Q: The target is a CENP-V/GFA domain-containing protein from Rhizobium, and the binder is a 68-residue minibinder. Every structure and every binding outcome discussed here is computed from modelled complexes of the two; none is measured.
Target sequence: MATRWTGGCLCGSCRYEFTGDTPHSGYCHCDMCKKATGGPFAVLVQARVEKLVWTDAAPAVYRSSPIATRGFCSTCGTPLYLQYDGDELIRVTAGSLDHPERIQPAGHYGVESRLAWADCGRRLPEEVSQERF
Starting binder sequence: GFAPNARAVYLQLRKDPEFRSFSDEDQAAIVMEVYVRQAAAHGQKIELTDDEAREIGQRVIERYRAQQ

Predicted complex (target, then binder):
Amino acid sequence: MATRWTGGCLCGSCRYEFTGDTPHSGYCHCDMCKKATGGPFAVLVQARVEKLVWTDAAPAVYRSSPIATRGFCSTCGTPLYLQYDGDELIRVTAGSLDHPERIQPAGHYGVESRLAWADCGRRLPEEVSQERF
Amino acid sequence: GFAPNARAVYLQLRKDPEFRSFSDEDQAAIVMEVYVRQAAAHGQKIELTDDEAREIGQRVIERYRAQQ
């Protein structure tokens, strides 16, 4: 039985759903993923192109390289996906999932560009969130 | 980009009184059938089982109602 995954942008304008077996996910340390998402790495979650449905507004799209496009919410800026030309997979950002805690990243890609501090700074002070939702 | 989205399909279909007379389950299925056809017209091949389409369509309708 296929598992359902849902997600979207911060503001709620863009939303998607896809189904499939346990989606493959991984850390990408490449410079393009860092610039596209603003983080020290991206975590990308693979979905089959034919299974991903935009249930609300579809994202704005730009060509990020000769072989790939990326989608983002034009209202709030959330980076949503990476898609290589002609690939049967589309890669959503883990942070755009409604339940990102359910992923199990299987590996690291682009490790030649991995930042030495990307292990989240073990032994640093910890605090709870200051912004309430 | 342009890409179709299921909410936009639902909003267009609900202008028709006949569509609004269908059960929520039937409305959900019709929404997703139209979405898949629009996606194909734009070069996007979407393949959903009947259960997947029904569930997605029902959530589209529920989300619209929650926003009213």
Take the first change, I46G, in the binder's loop before its fourth helix. What does it do to binding?

A: It is predicted to weaken binding severely, so the starting design remains the parent. In the parent, Ile46 packs against the target's Glu50. Glycine has no side chain to do that, and the model finds no trustworthy placement for the variant. The lost bulk, in a loop that glycine also makes more flexible, is a likely reason.

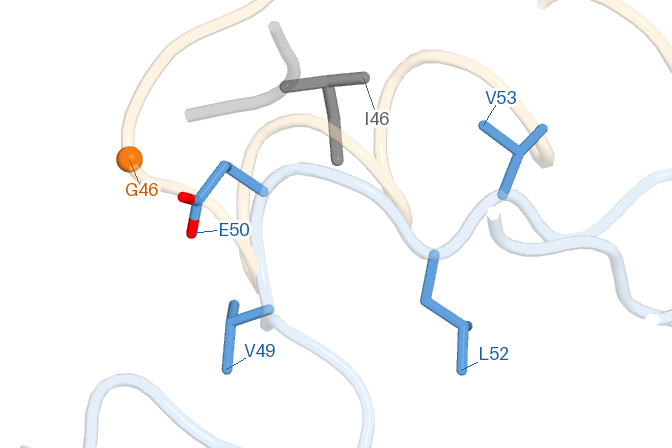
Close-up of I46G laid onto the earlier design's pose, with the old side chain in gray, the new one in orange and the target's Val49, Glu50, Leu52 and Val53 in blue. Dashes in these pictures mark polar contacts in a single prediction; only those that persist from model to model count as bonds in the text.

Q: Next is A6M, in the binder's first helix. Does the binder bind the target better with it?

A: No, worse, by prediction, and the parent is unchanged. Ala6 makes a backbone-to-backbone hydrogen bond with the target's Trp54. Met6 keeps that bond and adds packing on Val53 and Thr55, but the binder's Met32 and Leu48 both lose their packing on Val53. The longer side chain probably crowds neighbors that were already using that spot.

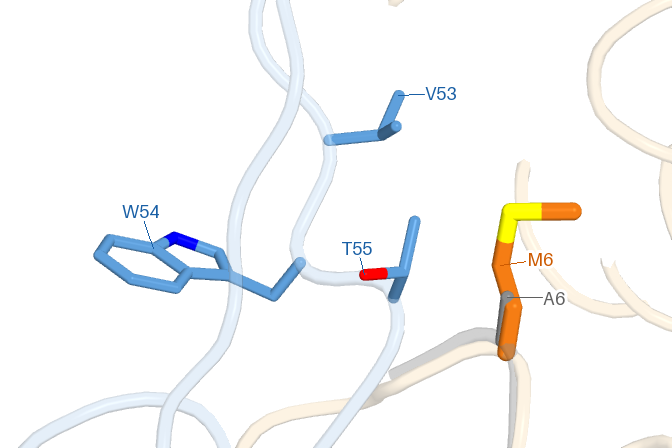
Close-up of A6M with the target's Val53, Trp54 and Thr55.

Q: Now E47P, in the same loop as Ile46. How does this variant fare against the target compared with the parent?

A: Far worse, the model predicts, so it is dropped. Glu47 uses its backbone to hydrogen-bond with the target's Glu50 and Lys51, while its side chain sits near Glu50, a like charge. Proline removes that charge, but it is rigid and lacks the backbone N-H of other residues, which probably suits this backbone-bonded stretch badly. The variant's pose is too uncertain to read new contacts from.

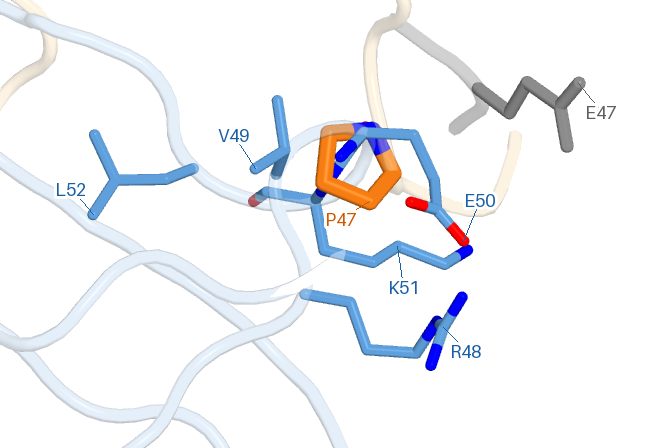
Close-up of E47P laid onto the earlier design's pose, with the target's Arg48, Val49, Glu50, Lys51 and Leu52.

Q: Back to the first helix with A6P. What is your best estimate: does it strengthen, weaken or preserve binding?

A: It weakens binding, by this estimate, and the parent stands. Pro6 packs on the target's Val53 and Thr55, much as Met6 does, but the backbone hydrogen bond with Trp54 is gone. Met32 again loses Val53, and Asn5 trades its packing on Trp54 and Ala57 for contacts with Thr55 and Asp56. As with methionine, the extra bulk at position 6 seems to cost more than it brings.

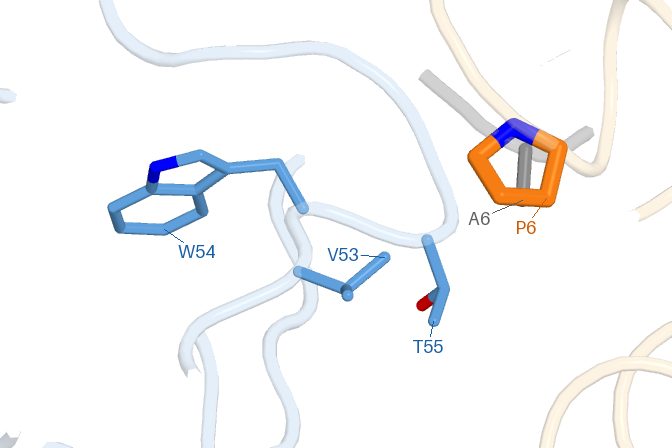
Close-up of A6P with the target's Val53, Trp54 and Thr55.

Q: This round makes two changes together: R7E in the first helix and E47L in the loop. What do they do to binding?

A: Together they are predicted to weaken it drastically, and neither is kept. Arg7 hydrogen-bonds through its backbone to the target's Thr55 and packs on Asp56; Glu47 has the backbone bonds already described. Glu7 would put a negative charge beside the negative Asp56, a plausible source of trouble. The round can't divide the blame, though, and the model gives no dependable pose.

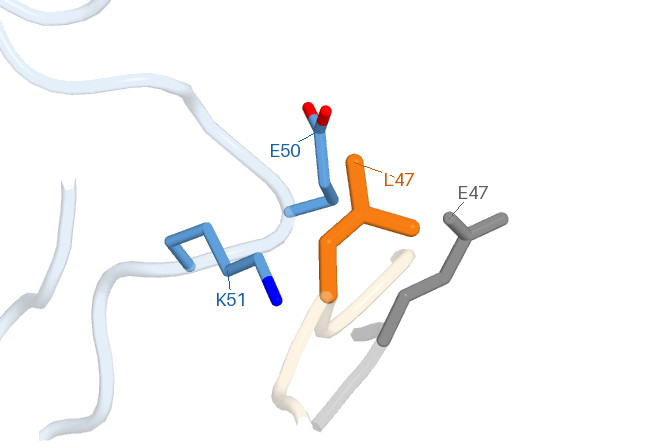
Close-up of E47L laid onto the earlier design's pose, with the target's Glu50 and Lys51.

Q: In the fourth helix, consider V60P. Does the binder bind better with it?

A: No, much worse, according to the prediction; the parent carries on. Val60 packs on the target's Thr55, a modest contact that alone hardly accounts for so large a drop. Proline tends to break helices, so the damage may lie in the helix itself. No reliable arrangement of the variant emerges.

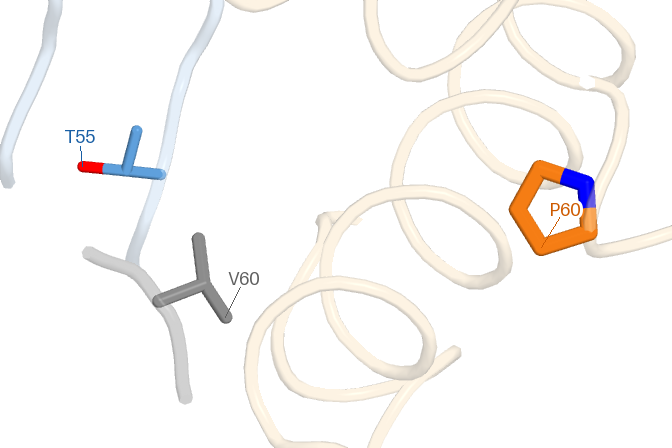
Close-up of V60P laid onto the earlier design's pose, with the target's Thr55.

Q: R7Y changes position 7 by itself. How does it compare with the parent?

A: It is predicted to fare far worse, and Arg7 stays. Tyrosine can still pack, but it lacks arginine's positive charge, which probably suits the neighborhood of the target's negative Asp56. That reading also fits the failed pair containing R7E. Here too, the modelled interface is not secure enough to interpret.

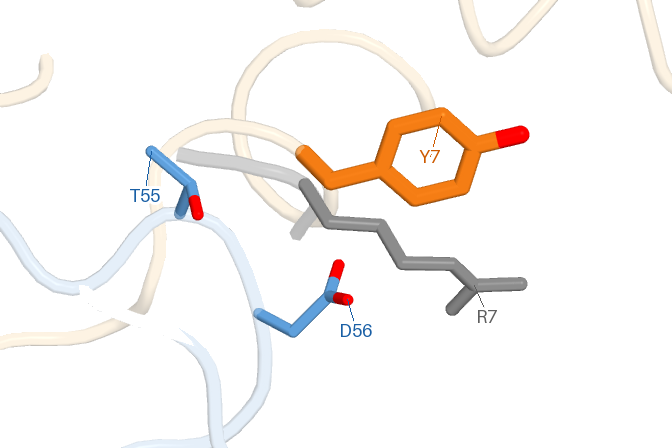
Close-up of R7Y with the target's Thr55 and Asp56.

Q: Y35K sits in the binder's third helix. Would you estimate that it strengthens, weakens or preserves binding?

A: Weakens, and by a wide margin, on this estimate, so the parent keeps Tyr35. That tyrosine packs on the target's Val53, and its side chain hydrogen-bonds to the backbone of Trp54. Lysine swaps an aromatic ring for a charged, flexible chain, likely a poor partner for greasy Val53. The model can't position the variant with any certainty.

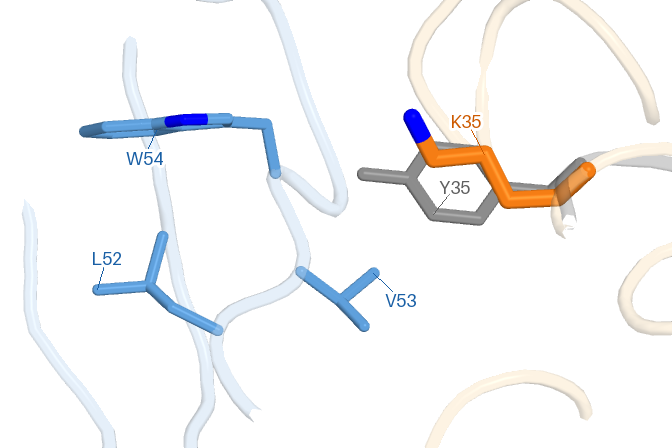
Close-up of Y35K laid onto the earlier design's pose, with the target's Leu52, Val53 and Trp54.

Q: Another pair: L48M in the loop and E52V in the fourth helix. What happens to binding?

A: A large loss is predicted, and the parent is retained. Leu48 packs on the target's Val53, while Glu52 forms a salt bridge with Lys51 and both hydrogen-bonds to and packs on Thr19. Valine can't make a salt bridge, which may matter more than exchanging one greasy side chain for another at 48. The two are not tested apart, and the variant's pose is unconvincing.

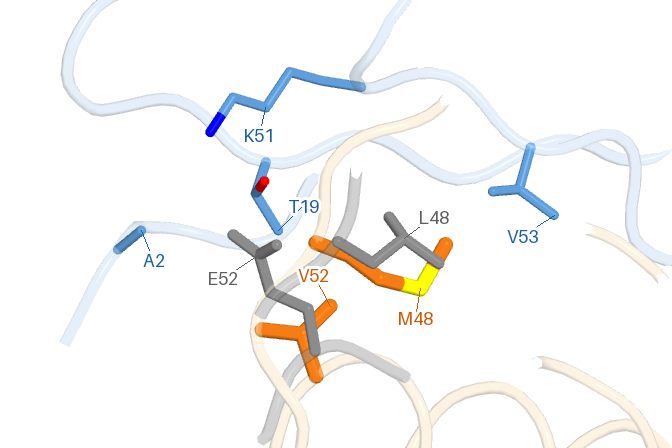
Close-up of E52V and L48M with the target's Ala2, Thr19, Lys51 and Val53.

Q: R59Y is also in the fourth helix. Is binding better with it?

A: No, the prediction is worse, and Arg59 remains. It forms a salt bridge with the target's Glu17 and packs on it, but also sits close to Arg4, a like charge. Tyr59 leaves both and packs on Thr55 instead. Losing the polar link to Glu17 probably outweighs relief from Arg4.

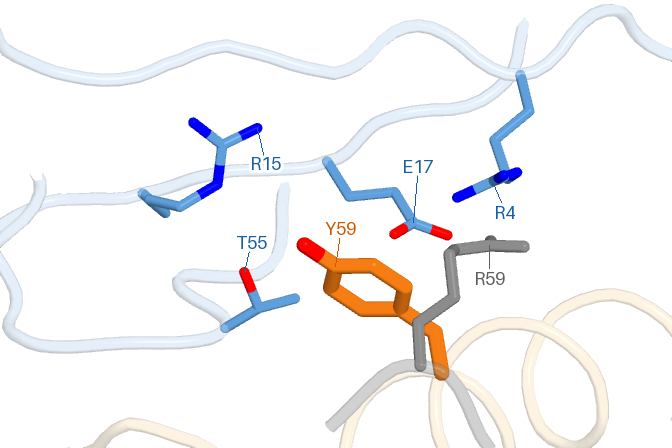
Close-up of R59Y with the target's Arg4, Arg15, Glu17 and Thr55.

Q: One helical turn further on is R63W. How does it fare beside the parent?

A: Far worse, by prediction, so it goes no further. Arg63 forms a salt bridge with the target's Asp56, and its side chain hydrogen-bonds to the backbone of Gly12, though Arg15 is a like charge nearby. Tryptophan is large but uncharged, so it can't replace the salt bridge, a likely part of the loss. Its own contacts can't be judged from so doubtful a model.

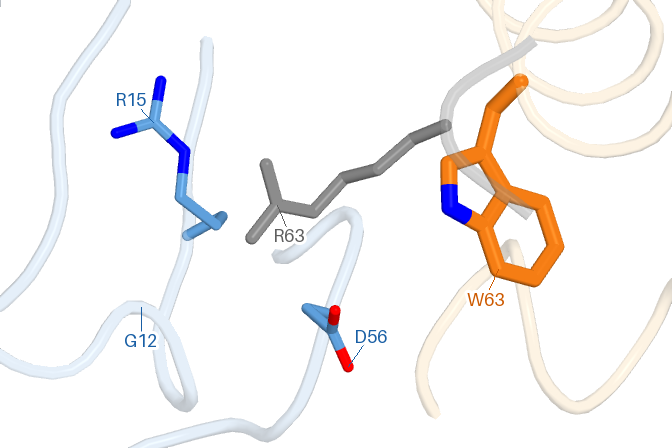
Close-up of R63W with the target's Gly12, Arg15 and Asp56.

Q: A3I lies in the loop at the binder's start. Your best estimate for this one?

A: It strengthens binding, by this estimate, and becomes the new parent. Ala3 hardly reaches the target's Ala58, whereas Ile3 packs on Trp54, Ala58 and Pro59. Its larger greasy side chain probably suits this mostly nonpolar patch, even though Glu52 loses its packing on Thr19 and Arg59 its packing on Glu17.

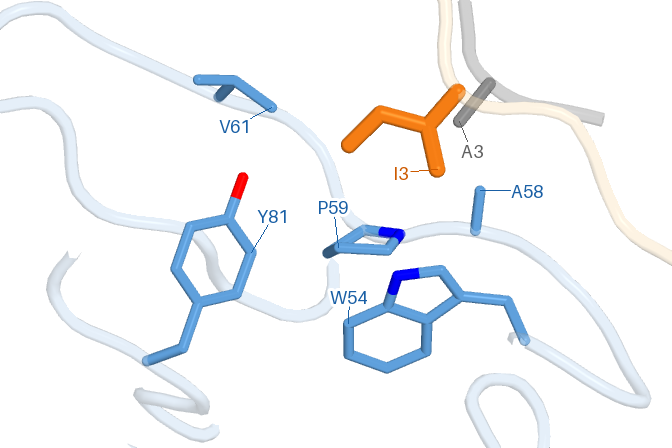
Close-up of A3I with the target's Trp54, Ala58, Pro59, Val61 and Tyr81.

Q: With Ile3 in the parent, E47P comes up again. What does it do to binding now?

A: It is again predicted to weaken it greatly, so Glu47 stays. The same backbone hydrogen bonds to the target's Glu50 and Lys51 are at stake, and proline's rigidity remains the likely problem. Ile3 doesn't rescue it, and once more there is no believable pose.

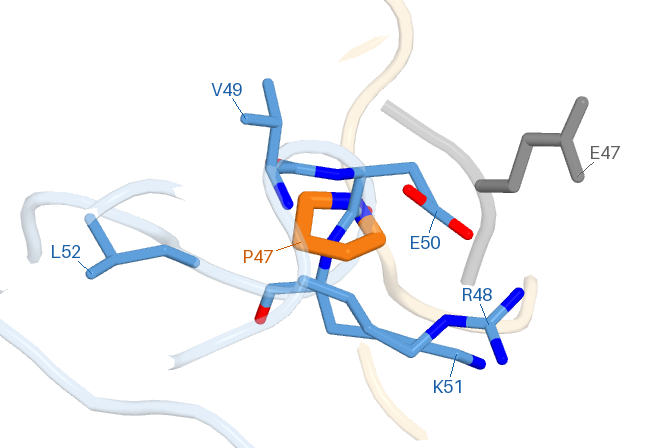
Close-up of E47P laid onto the earlier design's pose, with the target's Arg48, Val49, Glu50, Lys51 and Leu52.

Q: Two changes follow: R37E in the third helix and R59S in the fourth. Is the binder better with them?

A: Yes, better, the model predicts, and both are carried into the parent. Position 37 has no steady contact with the target before or after. Ser59 gives up the salt bridge with Glu17 but hydrogen-bonds to it, and no longer places a positive charge near Arg4. That relief may help, though R37E's share is unknown. Elsewhere, Glu52 regains packing on Thr19 and Glu47 loses its packing on Glu50.

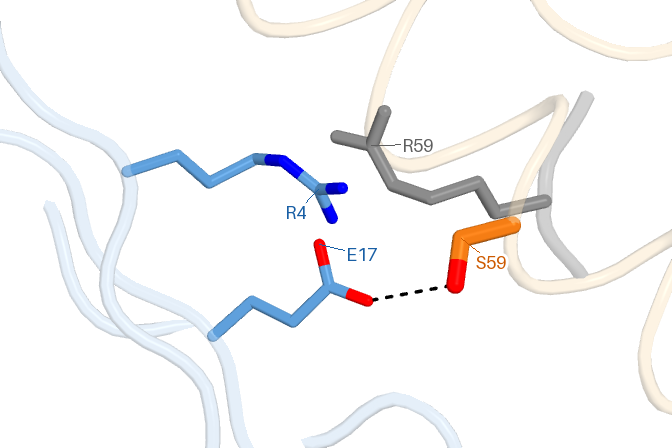
Close-up of R59S with the target's Arg4 and Glu17.

Q: Now S59R restores arginine, alongside F2Y in the opening loop. How does this pair compare with the parent?

A: It fares worse, by prediction, so Phe2 and Ser59 stay. Arg59 recovers its salt bridge with the target's Glu17, but also its like-charge closeness to Arg4. Position 2 has no steady contact either way. This hints that serine suits position 59 better, but F2Y's part can't be ruled out.

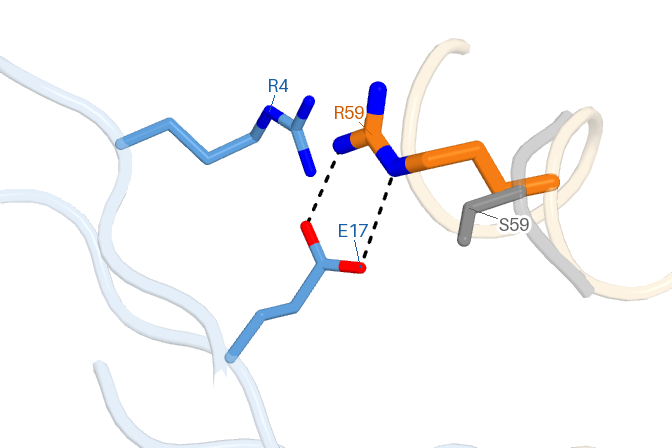
Close-up of S59R with the target's Arg4 and Glu17.

Q: Next come N5S, near the start of the binder, and Q67E, near its end. Do they strengthen, weaken or preserve binding?

A: They preserve it, by this estimate, and the parent is left as it is. Asn5 packs on the target's Asp56 and Ala57; Ser5 instead hydrogen-bonds through its side chain to Asp56's backbone. Glu67 brings a negative charge near Asp56, where Gln67 had no steady contact. Gain and cost may cancel, but the pair doesn't show that directly.

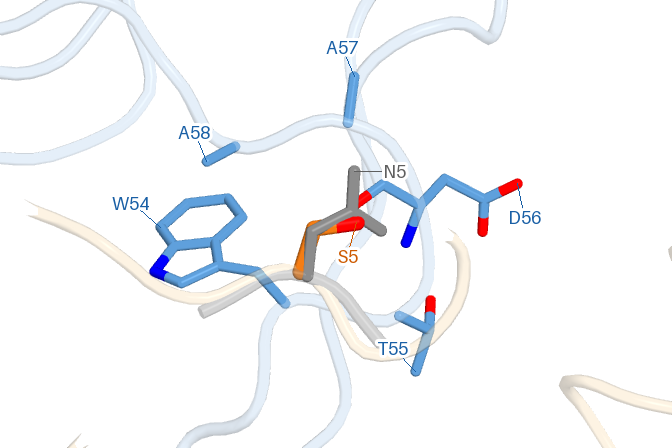
Close-up of N5S with the target's Trp54, Thr55, Asp56, Ala57 and Ala58.

Q: And P4Q, in the same opening loop?

A: Binding is predicted to become much weaker, so Pro4 is kept. Pro4 only grazes the target's Trp54 and Ala58, so its contacts don't explain the size of the drop. Glutamine is more flexible and more polar, which may unsettle the loop, but the variant has no pose firm enough to check.

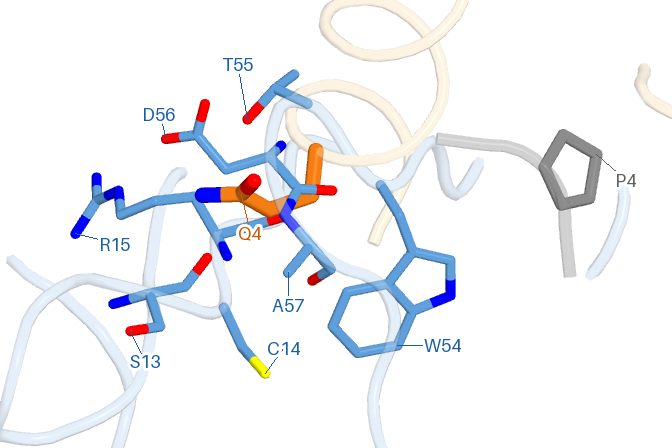
Close-up of P4Q laid onto the earlier design's pose, with the target's Ser13, Cys14, Arg15, Trp54, Thr55, Asp56 and Ala57.

Q: Which design is the best overall?

A: It is the parent carrying A3I, R37E and R59S, predicted to bind far better than the starting design, with a confidently modelled interface.
Best binder sequence: GFIPNARAVYLQLRKDPEFRSFSDEDQAAIVMEVYVEQAAAHGQKIELTDDEAREIGQSVIERYRAQQ

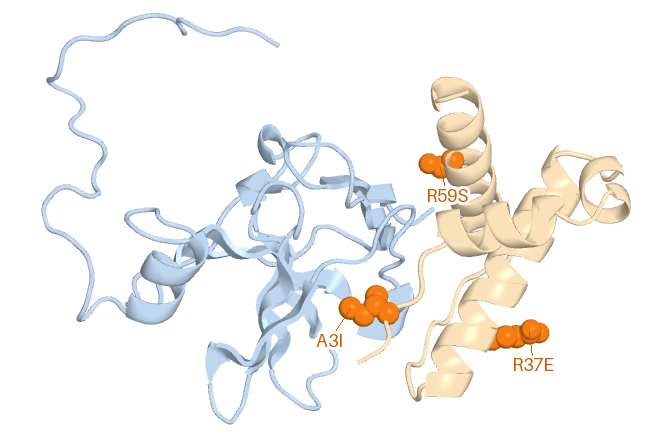
The whole final complex, with the target in pale blue, the binder in pale orange and the side chains that differ from the start as orange spheres.

Q: What, then, does this target want from a binder?

A: The predictions favor a binder that follows the target's stretch from Val49 to Pro59 with greasy, polar and charged side chains each in their place. At position 3, a bulky greasy residue such as isoleucine suits Trp54, Ala58 and Pro59. Position 6 favors small alanine, since methionine and proline both do worse. Position 7 favors arginine near Asp56, and position 63 favors arginine for its salt bridge there. Position 35 favors tyrosine over lysine.

In the loop, keep isoleucine at 46 rather than glycine, and avoid proline at 47, where the backbone does the bonding. Leu48 and Glu52 look worth keeping, though they were changed only together. Position 59 seems to prefer a small polar residue: tyrosine loses Glu17, and arginine crowds Arg4, but serine's benefit was never separated from other changes. Keep proline out of the fourth helix at 60, yet keep it at 4, for reasons the contacts leave open.